# Mutating a nanobody against EIIAB-Man

The target was EIIAB-Man from Bacillota.

Target sequence: MIGLLVTSHGDLCQGMMNSLAMIAGENHNVFVLKFDDYNNYKEELTKKLNELTSHYNGVLIFTDIMGGTPFNESYKYIRENNKSNIKIITGVNLPMIIEATLALSREENLNNLVNIAIEAGRDSINCVC

Starting nanobody, numbered sequentially rather than by an antibody scheme: QVQLQESGGGLVQAGGSLRLSCAASGSIFRIYIMDWDRQAPGKQRELVATIFLNGDLYYADSVKGRFTISRDNAKNTVYLQMNSLKPEDTAVYYCNAFIATSSGEPDTYWGQGTQVTVSS

Predicted complex (target, then binder):
């Protein structure tokens, strides 16, 4: 089973979780972690990822922007701990999370789940009219 | 095509210093991450230092206080200043970077490596 972590500057991740719940129902394999200046984000992220990797065979992390603190600290965690079962997708949008969540029941391969999420996210971006 | 070229390796006595350079060339739109990794014979490759797009830095515990990573954005070049070198720093040092090109998806590129040998 793969666990999903959505992590972002501010409440973006919580908003995405709320919208996911409206559209696809609650899923207990999807988690959030907010970055703000009031908490020790590195310690909270490390604790969260230690918990997730102990319970899940793979972890897919969604971050808001490439090169921001959520991405940088996630990359450091992966590199410091030589984790091969954690992947990061940057530039998260709601279609990515929806499709990744719906695929959890049938997809156990982390690289395949990454491709599902990226394809969904990119295919959903259109200019109409 | 993107190419990474390391330079500055060599033989040095323990306690000495070396400065490694990694120059990125080609159709570069944006460099998100530049890393220095190292691999000693018979060992796994390990991360030594990272510089991120926003200027944030990472150092492995084994090199903190002795190594400094820096960059010259105008030259797409990253440096690793290695001071107080120890025999256990002996390894092939690799530059790698996560780079967006003008025509493709971002990807990781590796240099060919430069040998650093620290004698006692």

Nothing here was measured experimentally; both the structures and the binding effects are computational predictions.

## 1. D35→E

In CDR1 of the binder, D35 lay against target Y75, hydrogen-bonded to it and formed a salt bridge with target R79. Following D35→E, the nanobody was predicted to bind about as tightly as the starting design, which remained the baseline.

Glutamate reproduced these interactions, and the backbone of binder L57 gained a hydrogen bond to target K76. The site apparently had room for an extra methylene without profiting from it.

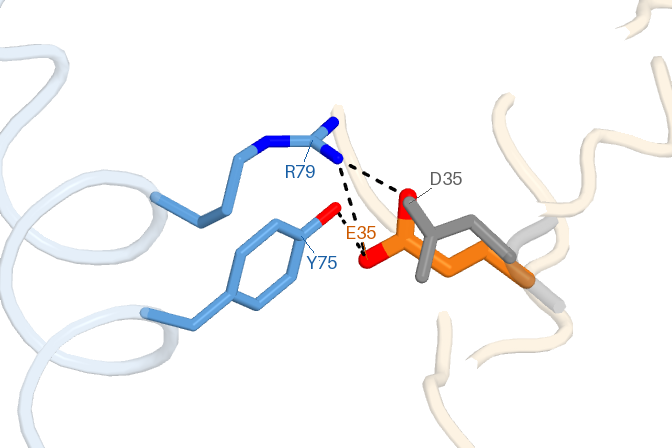
D35→E beside target Y75 and R79, with the old side chain in gray, the new one in orange and target residues in blue. In every panel, a dashed line is a polar contact in that particular model; the description keeps to bonds found in a majority of the models.

## 2. L53→I

Binder L53, in CDR2, had no consistent contact with the target. Once L53→I was introduced, the nanobody became a tighter binder in the prediction, and this variant became the baseline.

Isoleucine only grazed G67 in a target loop, which hardly explains the gain. Its β-branched side chain may have steadied the conformation of CDR2.

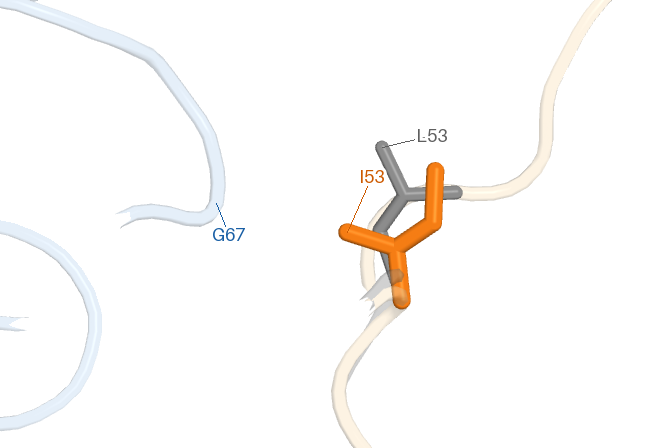
L53→I shown with target G67.

## 3. N54→D

The neighboring binder residue, N54, hydrogen-bonded to target N72. With N54→D, predicted engagement of the target intensified, and the mutation was carried forward.

Aspartate kept that bond and also settled against target G67. The two side chains are nearly the same shape, so the benefit may have come from the carboxylate being a stronger hydrogen-bond acceptor.

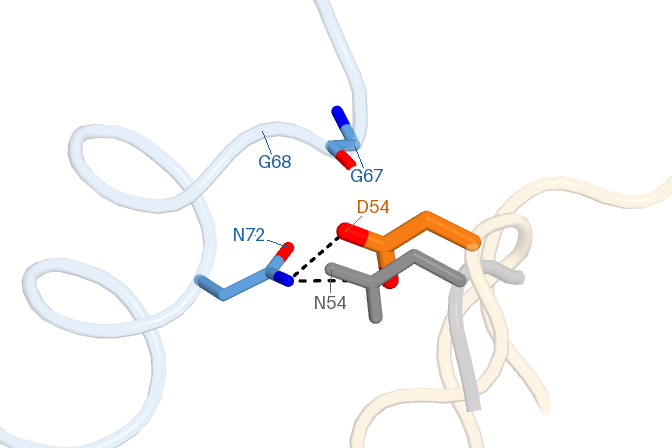
N54→D shown with target G67, G68 and N72.

## 4. I33→Q and M34→V

In CDR1, binder I33 rested on a hydrophobic patch formed by target M66, F71 and Y75, while binder M34 made no lasting target contact. The two mutations together undermined the modelled interaction, and neither was kept.

Q33 touched and hydrogen-bonded to target Y75 but gave up M66 and F71, and V34 stayed out of the interface. Binder D35 and D54 also lost packing contacts, and binder D56 lost a hydrogen bond to target N72. Putting an amide on a greasy surface was a plausible cause, although V34 could have disturbed the loop from within.

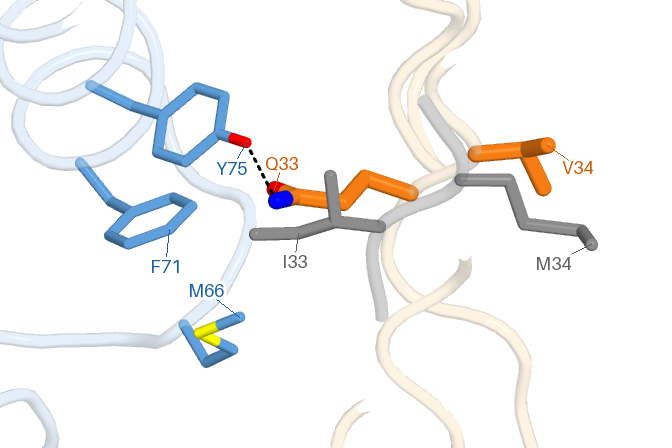
I33→Q and M34→V shown with target M66, F71 and Y75.

## 5. I33→N and D54→N

This variant replaced binder I33 on the same patch and reverted D54, which touched target G67 and hydrogen-bonded to N72. Relative to the baseline, the pair made the predicted interaction far weaker and was discarded.

N33 merely brushed target Y75, while N54 kept the bond to target N72. Binder I53 gained packing against target G67, but binder F52 lost target F71 and binder D56 lost its salt bridge to target K76. Uncovering the patch probably compounded the cost of undoing an earlier gain.

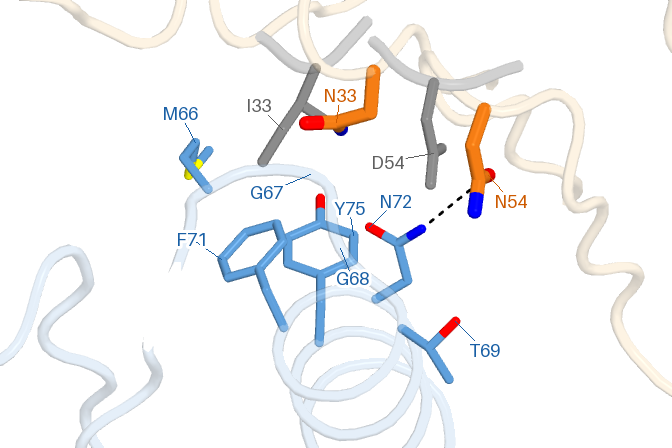
I33→N and D54→N shown with target residues including M66, G67, F71, N72 and Y75.

## 6. I33→F and E105→Y

Binder I33 covered target M66, F71 and Y75, and E105 in CDR3 formed a salt bridge with target R122. Following I33→F and E105→Y, the nanobody was expected to bind more tightly, and both mutations entered the baseline.

F33 reached the same residues as isoleucine, and Y105 lay against target R122 in place of the salt bridge. Phenylalanine may have covered the patch more fully, and a tyrosine ring can pair favorably with arginine. Neither mutation was tried alone, so the credit could not be divided.

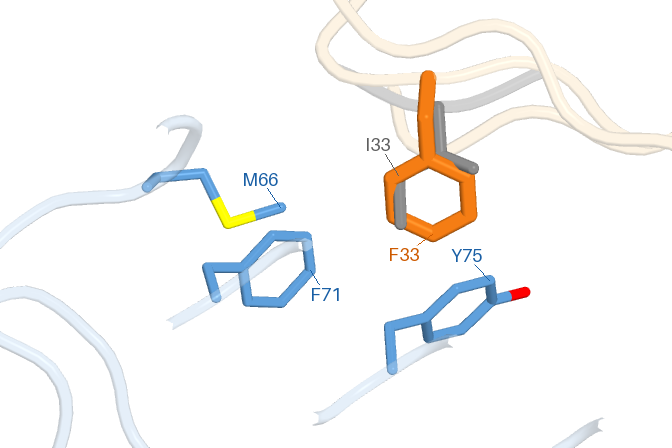
I33→F shown with target M66, F71 and Y75.

## 7. F33→W and D56→N

Binder F33 occupied the hydrophobic patch. In CDR2, D56 hydrogen-bonded to target N72 and paired with K76, despite lying near the target's acidic E73. Once F33→W and D56→N were introduced, the nanobody was computed to be a far weaker binder, and the baseline stood.

No reliable bound arrangement emerged, so there were no contacts to interpret. The bulk of the indole, the lost charge or both could have been responsible.

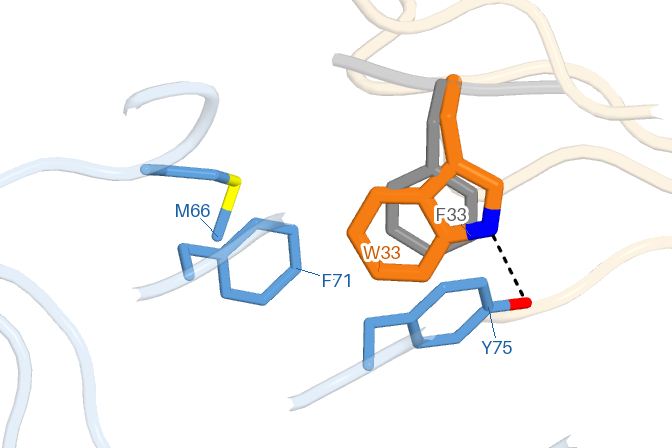
F33→W shown with target M66, F71 and Y75.

## 8. F52→W

Binder F52, in CDR2, sat along a target helix against F71, N72, Y75 and K76. Predicted engagement by the F52→W variant waned sharply, and phenylalanine was retained.

The nanobody could not be placed on the target with confidence. A likely reading is that this site fitted a phenyl ring closely and could not take the larger indole.

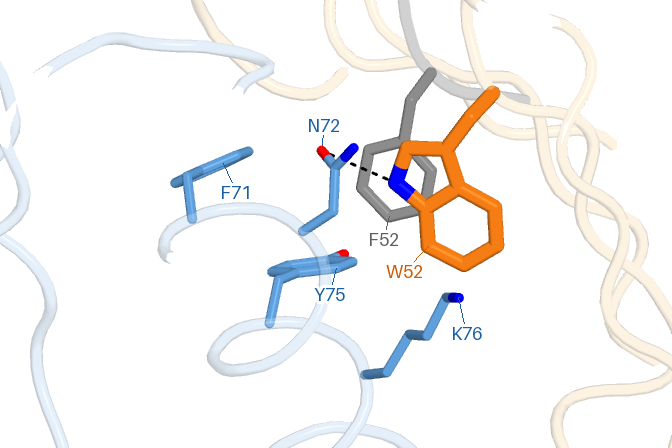
F52→W shown with target F71, N72, Y75 and K76.

## 9. Y32→R and Y58→I

Y32 in CDR1 touched target M66, and Y58 in CDR2 lay across target K76 and E80. Due to Y32→R and Y58→I, the computed interaction was severely undermined, and both were dropped.

R32 still reached target M66, but I58 held only target K76, and the backbone bond from binder L57 to that lysine disappeared. Shorter reach at position 58 may have loosened CDR2, though a new charge beside a methionine could also have contributed.

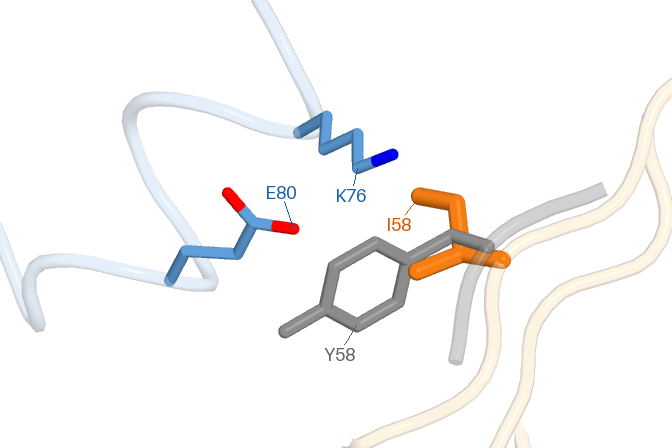
Y58→I shown with target K76 and E80.

## 10. F33→Y and F52→W

These binder phenylalanines shared target F71 and Y75, with F33 also reaching target M66 and F52 reaching target N72 and K76. Relative to the baseline, F33→Y with F52→W made the predicted interaction much weaker, and the pair was not adopted.

The bound geometry was again uncertain. F52→W alone had behaved similarly and was probably enough to account for this, which left the effect of Y33 unclear.

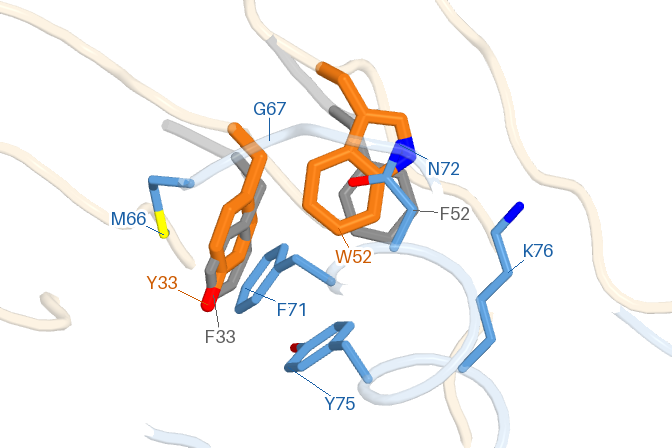
F33→Y and F52→W shown with target M66, G67, F71, N72, Y75 and K76.

## 11. D56→N

Here binder D56 was changed alone, in its position bridging target N72 and K76 near E73. Following D56→N, the nanobody was predicted to bind far less tightly, so aspartate stayed.

Asparagine made only a hydrogen bond to target K76. The salt bridge, the bond to target N72 and the backbone bond from binder L57 were all gone. These interactions seemed to be worth much more than any relief of repulsion from target E73.

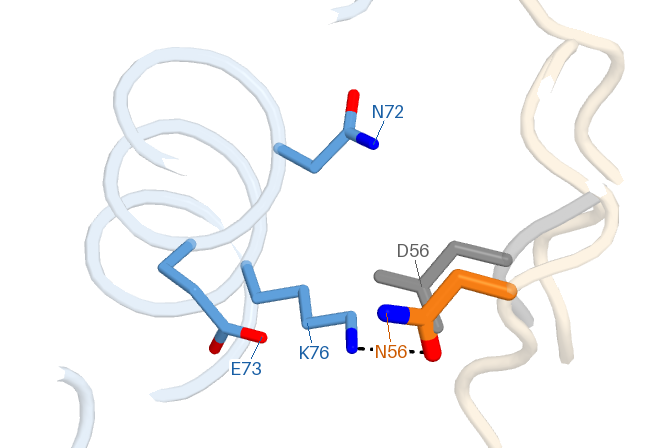
D56→N shown with target N72, E73 and K76.

## 12. F33→Y

This mutation added a hydroxyl to binder F33, the ring facing target M66, F71 and Y75. Once it was introduced, the modelled nanobody was neither appreciably tighter nor weaker as a binder, and the baseline kept F33.

Tyrosine made the same contacts and added no hydrogen bond to the target. The ring appeared to do the work, with the hydroxyl simply tolerated.

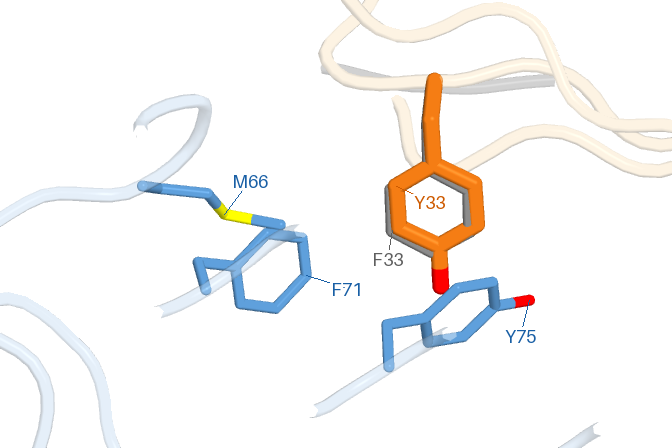
F33→Y shown with target M66, F71 and Y75.

## 13. D35→E and D54→S

Binder D35 engaged target Y75 and R79, and binder D54 hydrogen-bonded to target N72. With D35→E and D54→S, computed engagement waned, and the variant was set aside.

Both new residues preserved these interactions, so the contacts did not explain the decline. Since D35→E had been neutral on an earlier baseline, the lost charge at position 54 was the likelier cause, consistent with the advantage of aspartate over asparagine there.

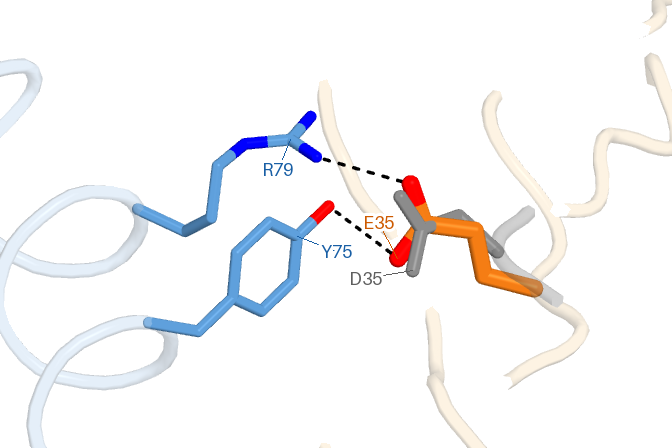
D35→E shown with target Y75 and R79.

## 14. D56→Q

Binder D56, the partner of target N72 and K76, was exchanged for a longer, neutral amide. Due to D56→Q, the predicted interaction was greatly undermined, and the baseline was unchanged.

Like asparagine, glutamine only hydrogen-bonded to target K76, and the backbone bond from binder L57 was lost. Amides of different lengths behaved alike, which pointed to the charge as the important feature.

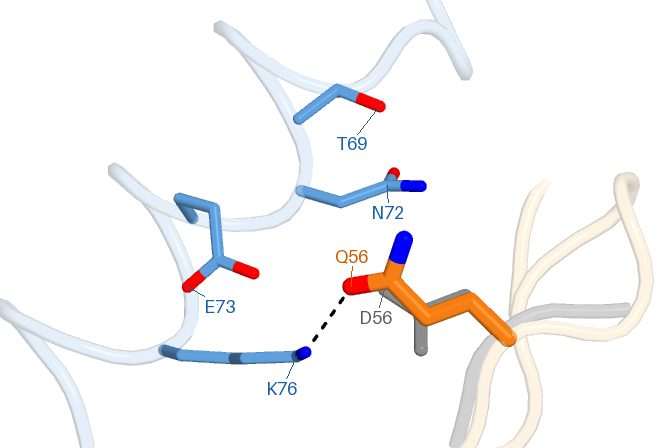
D56→Q shown with target T69, N72, E73 and K76.

## 15. I53→T

Binder I53 made only glancing contact with target G67. Relative to the baseline, I53→T made the modelled interaction weaker, and isoleucine was kept.

Threonine skimmed the same glycine, but binder F33 lost target M66 and binder L57 lost its backbone bond to target K76. Threonine is also β-branched, so branching alone seemed insufficient. Isoleucine's shape and nonpolar bulk together may have helped position the surrounding loops.

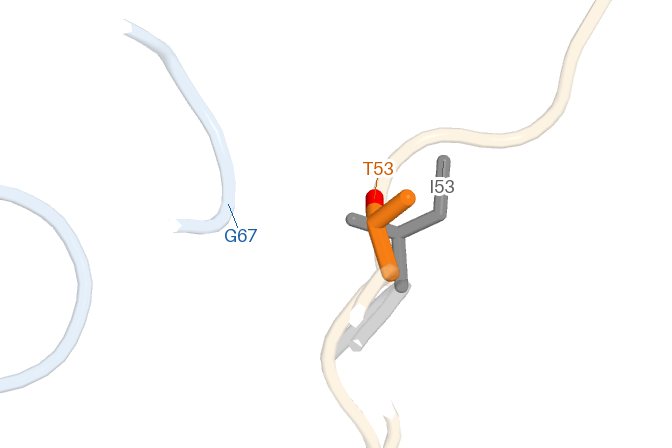
I53→T shown with target G67.

## 16. D56→R and Y105→I

Binder D56 linked target N72 and K76, while binder Y105 leaned on target R122. Following D56→R and Y105→I, the nanobody was expected to bind far less tightly, and neither mutation was retained.

The complex was too uncertain to assign contacts. Arginine might have paired with target E73, but it also brought a long, positive side chain toward target K76. That was a plausible liability, although it could not be separated from the loss of the ring at binder position 105.

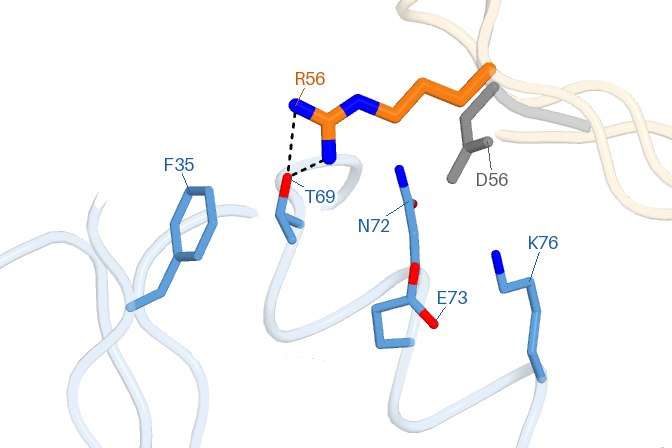
D56→R shown with target residues including N72, E73 and K76.

## 17. D35→W

Binder D35 held target Y75 through packing and a hydrogen bond, and target R79 through a salt bridge. Once D35→W was introduced, the nanobody became a weaker binder in the prediction, and the mutation was rejected.

Tryptophan scarcely met target Y75. Binder T50 picked up packing and a hydrogen bond there, and binder Y58 reached target R79, but binder D37 lost its salt bridge to R79 and binder L57 its backbone bond. The new contacts apparently could not compensate for leaving the arginine without its acidic partners.

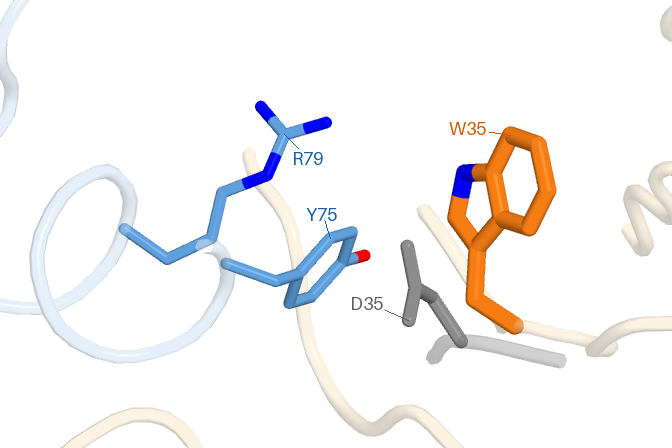
D35→W shown with target Y75 and R79.

## The final design and what the target wants

The best design was variant 6, which carried I33→F, L53→I, N54→D and E105→Y. It was predicted to bind far better than the starting nanobody, and its interface was modelled with confidence.

Final sequence: QVQLQESGGGLVQAGGSLRLSCAASGSIFRIYFMDWDRQAPGKQRELVATIFIDGDLYYADSVKGRFTISRDNAKNTVYLQMNSLKPEDTAVYYCNAFIATSSGYPDTYWGQGTQVTVSS

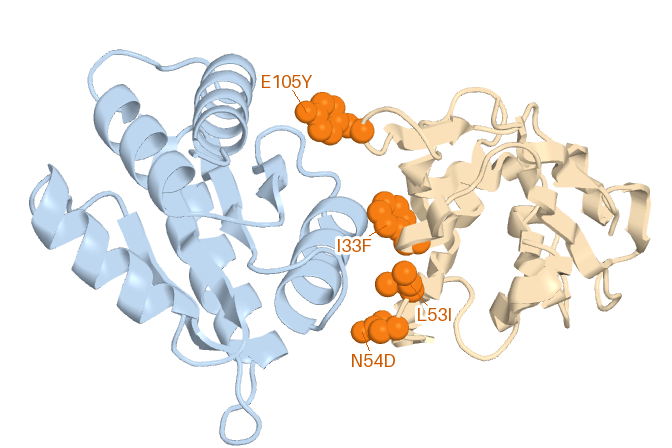
The final complex, with the target in pale blue, the binder in pale orange and side chains that differ from the start as orange spheres.

The predictions favored aromatic cover for target M66, F71 and Y75, supplied by phenylalanine or tyrosine at binder position 33 and phenylalanine at 52. Around this center, binder Y32 and F98 contacted target M66, binder Y58 spanned target K76 and E80, and binder Y105 met target R122, although their individual contributions were not isolated.

They also favored acidic side chains facing the target helix. Binder D56 was especially sensitive, pairing with target K76 and N72 alongside the backbone bond from binder L57. Aspartate or glutamate at binder position 35 joined framework D37 at target R79. In CDR2, aspartate was preferred at 54 and isoleucine at 53, even though the latter hardly touched the target.

The binder changes to avoid, on these predictions, were removing the charge at 56, placing tryptophan at 52 or 35, and using threonine at 53. Polar amides at 33 also looked unfavorable, though they were only tried alongside other mutations.